# Nanobody mutants against an HMA domain-containing protein

The target is an HMA domain-containing protein from Gemmatimonadota.

Target sequence: MEQVKFKIEGMTCHHCVHAVTSRLAKTPGVKVEDVQIGSATIMRDPALATIDQIEEAIADEGYTASVR

Starting nanobody, numbered sequentially along the chain: QVQLVESGGGLVQAGGSLKVSCAASGRTDSIKTMAWFRQAPGKEREFVSGISRLGRTQYADSVKGRFTISRDNTKNTVSLQMDSLKPEDTAVYYCAATEKFYKYEDPAENYAYWGQGTQVTVSS

This is the structural model for those sequences.
């Protein structure tokens, strides 16, 4: 697995942190290490979870992610 | 840097069909979402349709069922097939692109790259 750090825009509260954490935890091949307002750190299996898939999953919750 | 060029605009009768296309060039590997916006005279620019490079599509309510967006990742081209056209669809259609994924009705401010626009005119 590979560590990836994301900047997350639009994330302003603890509800936002829980929403992103829950969505990422449901994403196959992703292990959540840390989610804070404005950021996330995860471990991913490159064979199961592409950067695009993870960023689109965060977008499903209404936020905007980019790799740091 | 990314450049977007629209094509396929023109004049069509109400009830007719038209396809507009947008070709992306430059640093296109970073583009994650491409979209169509339109602006009629005296109106604000409005979202029409968007597509992510994973194939997820979005449509404004006013065009659902009539417009179909598609993407050719090998050519970095996005097309909008417009069927059952109405005079209200008359506008300049703009292609837009961004390096991010967005969920719903993406606001224009989220798009970093814009084409010059192509005129679509629907006559009664």
């Amino acid at each position: 697995m590979e560590q990836v750090k994301f900047k997350i825009e639009g994330m302003t509260c603890h509800h936002c942190v829980h929403a992103v954490t829950s969505r990422l935890a449901k994403t196959p091949g992703v292990k959540v290490e840390d989610v804070q307002i404005g950021s996330a750190t995860i471990m991913r299996d490159p064979a199961l979870a592409t950067i695009d898939q993870i960023e689109e999953a965060i977008a499903d919750e209404g936020y905007t992610a980019s790799v740091r | 840097q990314v450049q977007l060029v629209e094509s396929g605009g023109g004049l069509v009768q109400a009830g007719g069909s038209l396809k507009v296309s947008c070709a992306a060039s430059g640093r296109t590997d970073s583009i994650k979402t491409m979209a169509w916006f339109r602006q009629a005279p005296g109106k604000e620019r409005e979202f029409v349709s968007g597509i992510s490079r994973l194939g997820r599509t979005q449509y404004a309510d006013s065009v659902k069922g009539r417009f179909t967006i598609s993407r050719d990742n090998t050519k970095n081209t996005v097309s909008l097939q417009m069927d059952s056209l109405k005079p209200e669809d008359t506008a300049v259609y703009y292609c837009a692109a961004t390096e991010k994924f967005y969920k719903y009705e993406d606001p224009a401010e989220n798009y970093a790259y814009w084409g010059q626009g192509t005129q679509v005119t629907v006559s009664s």

All structures and binding effects described here are predicted by a model, and none is an experimental measurement.

## 1. S52R

The S52R mutant is far superior to the starting design by the score. With serine at this CDR2 position, the nanobody has no reliable placement on the target. With arginine it docks, and R52 lies against target E56 and forms salt bridges with E56 and D60. A long, positively charged side chain probably provides an anchor on this acidic helix that serine cannot. This mutant becomes the reference.

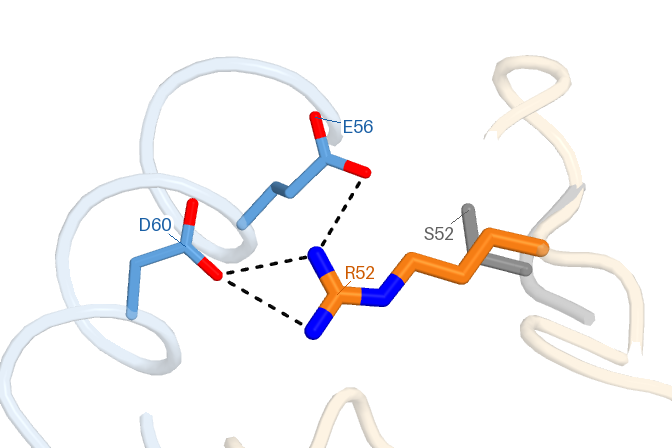
S52R near target E56 and D60, with the old side chain in gray, the new one in orange and target residues in blue. These views use one predicted model apiece and draw its polar contacts as dashes; only those that persist from model to model count as bonds in the text.

## 2. K32R

K32R, in CDR1, is predicted to destabilize the complex relative to the reference. Lysine forms salt bridges with target D52 and E55, and arginine pairs with the same residues. The charge and the partners are unchanged, so the contacts do not explain the decline. The reference keeps K32.

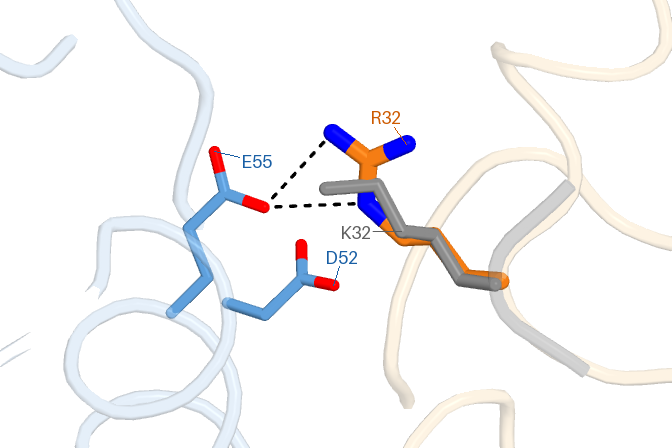
K32R with target D52 and E55.

## 3. R52Y+F101V+A108E

Together, R52Y+F101V+A108E give a mutant that is far inferior by the score. Tyrosine at binder position 52 still rests against target E56, but the salt bridges to E56 and D60 disappear. In CDR3, F101 covers target D52, E55 and E56, whereas valine touches E55, E56 and A59. Position 108 makes no lasting contact as either alanine or glutamate.

Binder R53 gains packing against target D52, and binder K103 against A59, without rescuing the result. Losing the arginine anchor is a likely cause, although the changes are not separated here. None is kept.

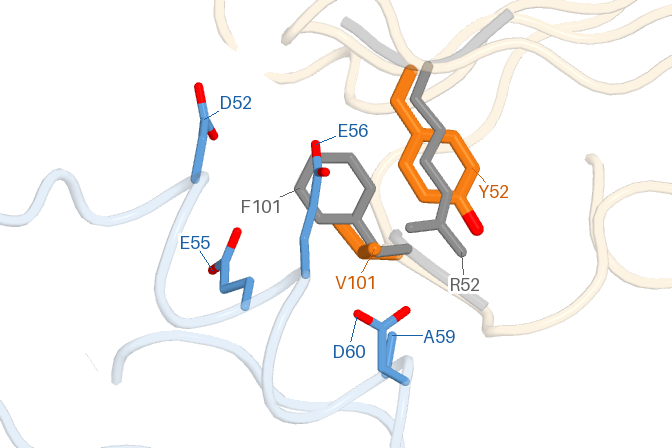
F101V and R52Y beside target D52, E55, E56, A59 and D60.

## 4. R56L+K100W+Y102Q

R56L+K100W+Y102Q is predicted to destabilize the complex greatly. In the reference, R56 in CDR2 forms a salt bridge with target D60. K100 in CDR3 pairs with target E9 and leans on T64, both in strands, while Y102 only grazes A59 and T64.

The mutant can no longer be placed with confidence. Leucine and tryptophan cannot replace the ionic pairs, which may account for this, but the share of each change is unknown. The reference stands.

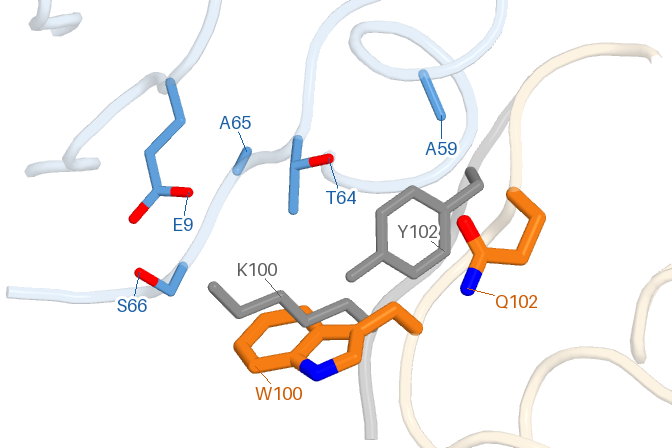
K100W and Y102Q with target E9, A59, T64, A65 and S66.

## 5. K32R+F101V+E105M

With K32R+F101V+E105M, the design is superior to the reference by the score. Binder R32 keeps the salt bridges that lysine makes with target D52 and E55. V101 sits against target E56 and A59, where phenylalanine spans D52, E55 and E56. Position 105 in CDR3 has no persistent contact before or after.

Valine may fit better beside the small, nonpolar A59, and removing a glutamate may ease repulsion from an acidic surface. Neither idea is tested in isolation. K32R alone is inferior in mutant 2, so the gain can be assigned only to the combination. All three changes pass into the new reference.

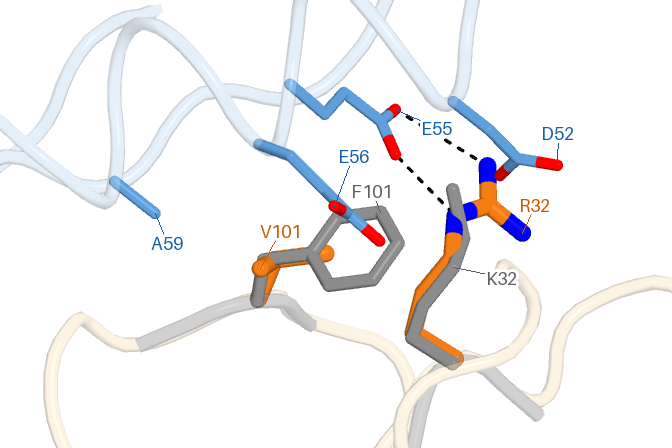
F101V and K32R alongside target D52, E55, E56 and A59.

## 6. R32L

R32L is far inferior by the score. Binder R32 pairs with target D52 and E55, and with leucine in its place the model finds no dependable binding mode. A shorter, uncharged side chain presumably has little to offer these carboxylates. R32 stays.

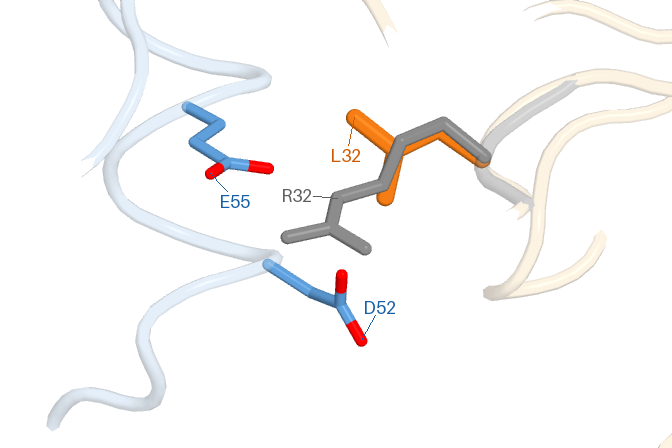
R32L near target D52 and E55, with the mutant superimposed on the reference pose.

## 7. R32I

A large destabilization of the complex is predicted for R32I. Isoleucine cannot form arginine's salt bridges with target D52 and E55, and the docking becomes uncertain. Since leucine and isoleucine branch differently yet fare alike, the missing charge is a more plausible explanation than shape. The change is discarded.

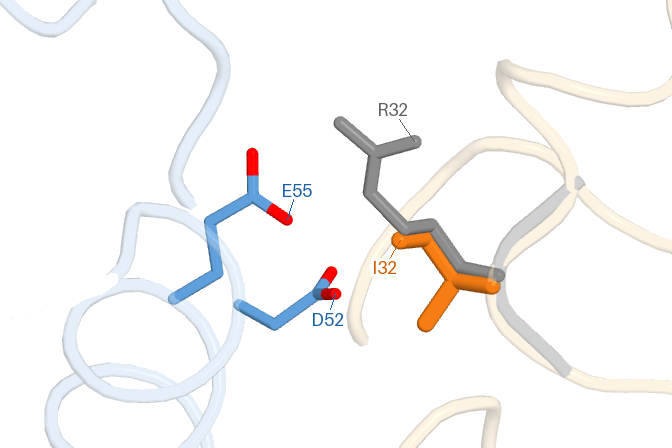
R32I overlaid on the reference pose, with target D52 and E55.

## 8. K103T

K103T, in CDR3, leaves the design far inferior by the score. Lysine lies against G62 in a target loop, while threonine instead makes a hydrogen bond to the backbone of target A59. Binder R32 also gains packing against target D52, and binder V101 against E55.

These contacts do not account for so large a decline. Lysine's reach to G62, or its positive charge near an acidic face, may be worth more than the new hydrogen bond. The reference retains K103.

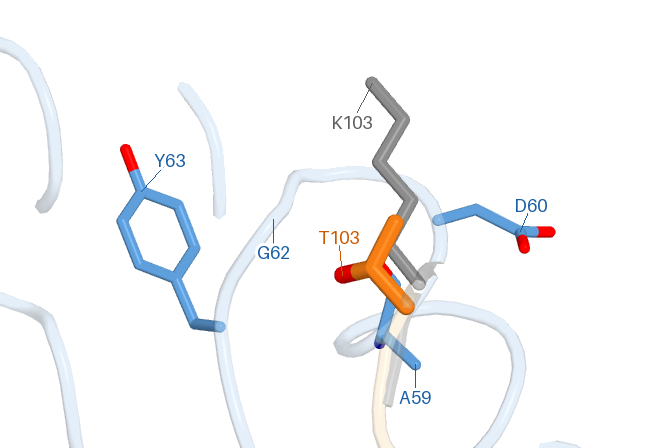
K103T with target A59, D60, G62 and Y63.

## 9. R32F

The R32F mutant is predicted to destabilize the complex severely. The phenyl ring has no charge with which to pair with target D52 and E55, as arginine does, and no trustworthy pose emerges. Aromatic bulk thus serves no better than an aliphatic chain, which supports the inference that binder position 32 needs a cation. The reference is unchanged.

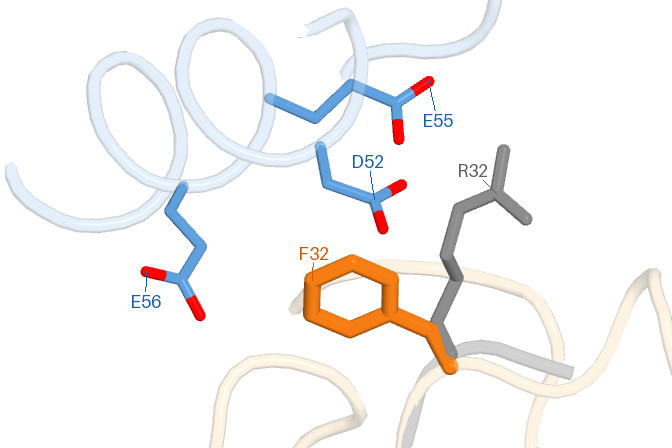
R32F beside target D52, E55 and E56, shown on the reference pose.

## 10. Y102D

By the score, Y102D is far inferior to the reference. Binder Y102 only brushes target A59 and T64, whereas aspartate both touches T64 and hydrogen-bonds to it. Further packing appears between binder R32 and target E55, binder R53 and target D52, and binder V101 and target E55.

The added contacts would suggest the opposite result. One possibility is that a negative charge is costly on a loop facing so many carboxylates, and another is that the tyrosine helps shape CDR3. Y102 is retained.

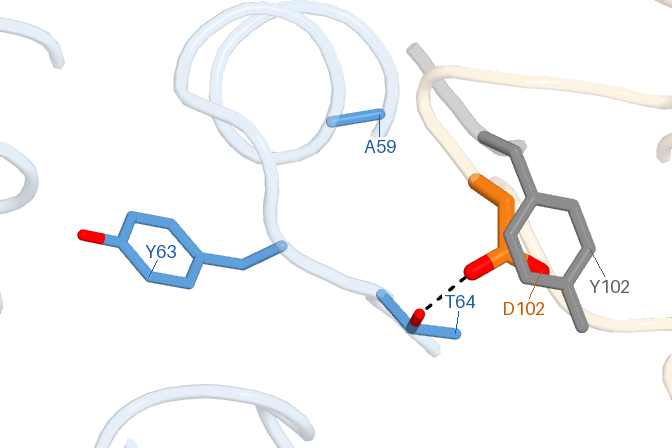
Y102D with target A59, Y63 and T64.

## 11. R53K

R53K, in CDR2, is predicted to stabilize the complex. Lysine preserves arginine's salt bridge with target D52 and also settles against that residue. Next door, binder L54 gains a backbone hydrogen bond to target E56. Binder R32 gives up its salt bridge with D52 but keeps the one with E55.

The slimmer lysine tip may let CDR2 seat more closely on the helix while supplying the same charge. This mutant is the new reference.

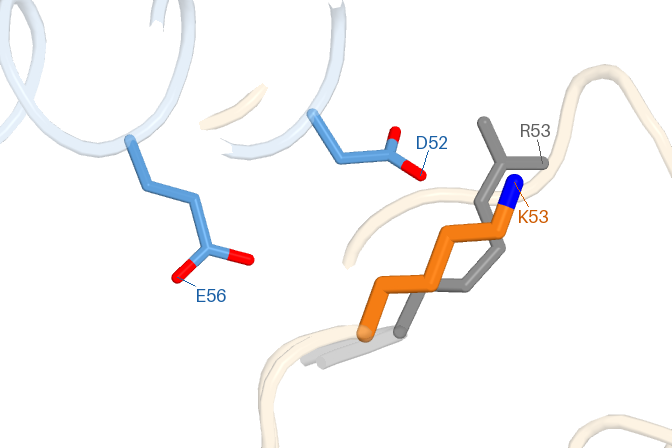
R53K near target D52 and E56.

## 12. R32K+R52Q+K100Q

The combination R32K+R52Q+K100Q is far inferior by the score. In the reference, binder R32 pairs with target E55, binder R52 with E56 and D60, and binder K100 with E9 while also touching T64. The mutant has no well-defined position on the target.

Lysine at position 32 supports docking in earlier mutants, so suspicion falls mainly on the glutamines, which can donate hydrogen bonds but carry no charge. Their effects cannot be separated, and none of the changes is adopted.

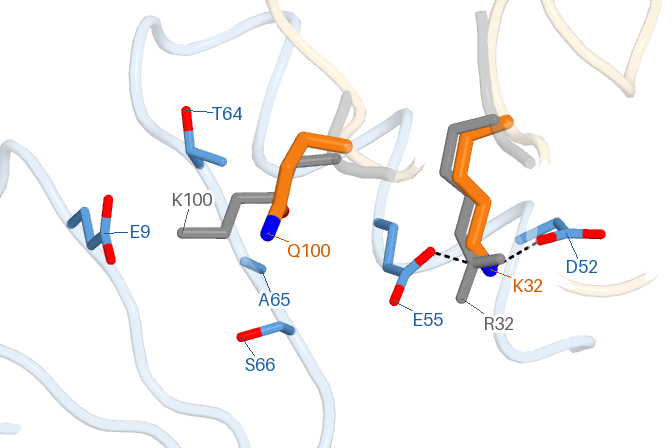
K100Q and R32K with target E9, D52, E55, T64, A65 and S66.

## 13. R52Y+V101L+K103L

For R52Y+V101L+K103L, the model predicts strong destabilization of the complex. The changes remove binder R52's salt bridges with target E56 and D60, enlarge the valine that meets E56 and A59, and replace the lysine lying against G62. The docking is no longer reliable.

The result is consistent with mutants 3 and 8, which also lose the charge at binder position 52 or 103, and it says little about V101L alone. The reference carries on.

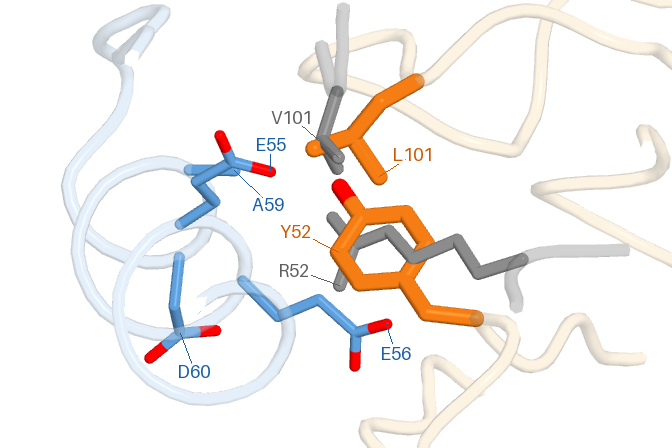
V101L and R52Y near target E55, E56, A59 and D60.

## 14. R32N+K53Y+V101I

R32N+K53Y+V101I comes out far inferior by the score. Binder R32 and K53 pair with target E55 and D52, respectively, and V101 rests against E56 and A59. After the changes, the model cannot settle on a pose.

Neutral asparagine and tyrosine leave this end of the target helix without its ionic partners, probably a greater disturbance than the extra carbon of isoleucine. All three changes are dropped.

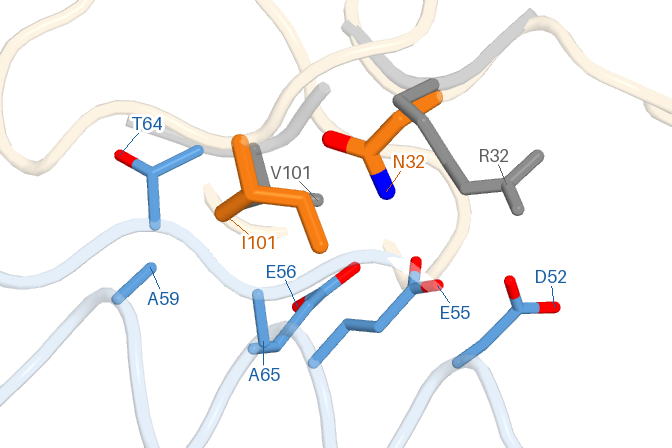
V101I and R32N superimposed on the reference pose, with target D52, E55, E56, A59, T64 and A65.

## 15. R56K+K100E+V101I

Making R56K+K100E+V101I is predicted to destabilize the complex by a wide margin. Lysine at binder position 56 maintains the salt bridge with target D60, and I101 adds E55 to valine's contacts with target E56 and A59. Glutamate at binder position 100 loses the salt bridge with target E9 and scarcely reaches T64. Binder Y102 also loses its contact with T64.

The charge reversal is the likeliest cause, since it replaces attraction to E9 with repulsion, though it is not tested alone. The reference remains in place.

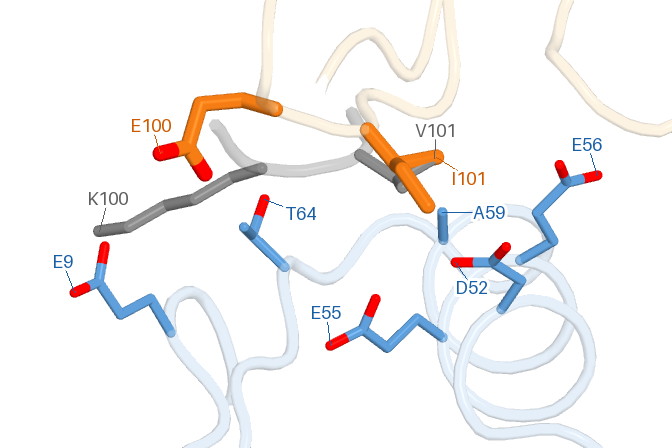
V101I and K100E with target E9, D52, E55, E56, A59 and T64.

## 16. L54K

L54K, in CDR2, proves far inferior by the score. Binder L54 nestles against target D52, Q53 and E56 and makes a backbone hydrogen bond to E56. With lysine there, the placement becomes doubtful, despite the acidic residues nearby.

This site appears to need a compact hydrophobic side chain against the helix. Another cation may also be crowded by binder R52, K53 and R56. The reference keeps L54.

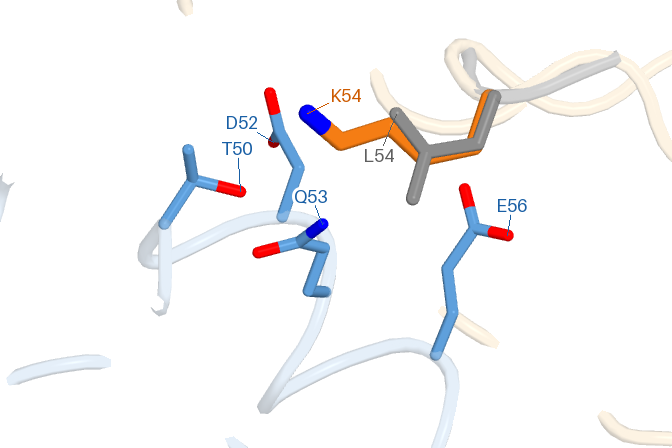
L54K near target T50, D52, Q53 and E56, with the mutant placed on the reference pose.

## The final design and what the target wants

The best design overall is mutant 11, which carries K32R+S52R+R53K+F101V+E105M relative to the start. It is far superior to the starting nanobody by the score, and its interface is predicted with confidence.

Final sequence: QVQLVESGGGLVQAGGSLKVSCAASGRTDSIRTMAWFRQAPGKEREFVSGIRKLGRTQYADSVKGRFTISRDNTKNTVSLQMDSLKPEDTAVYYCAATEKVYKYMDPAENYAYWGQGTQVTVSS

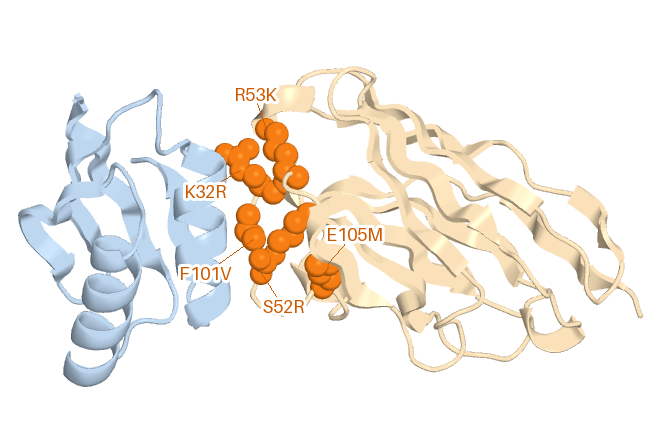
The whole final complex, with the target in pale blue, the binder in pale orange and side chains that differ from the start as orange spheres.

The predictions favor a binder that meets the target's acidic helix with long, positively charged side chains. Binder R52, paired with target E56 and D60, has the clearest support. Position 32 needs arginine or lysine facing target E55, and position 53 does better with lysine than arginine against target D52. Binder R56 and K100 pair with target D60 and E9, although the evidence for both comes from combined changes.

Around these charges, the model favors close packing: binder L54 against target D52, Q53 and E56, V101 against E56 and A59, Y102 against T64, and K103 against G62. V101 and the noncontacting M105 are supported only as part of a combination.

The predictions argue against neutral replacements for the paired cations, acidic residues at binder position 100 or 102, and threonine at 103. They also disfavor lysine at binder position 54, so positive charge appears to help only where it fits, and an added hydrogen bond or contact does not by itself signal a better design.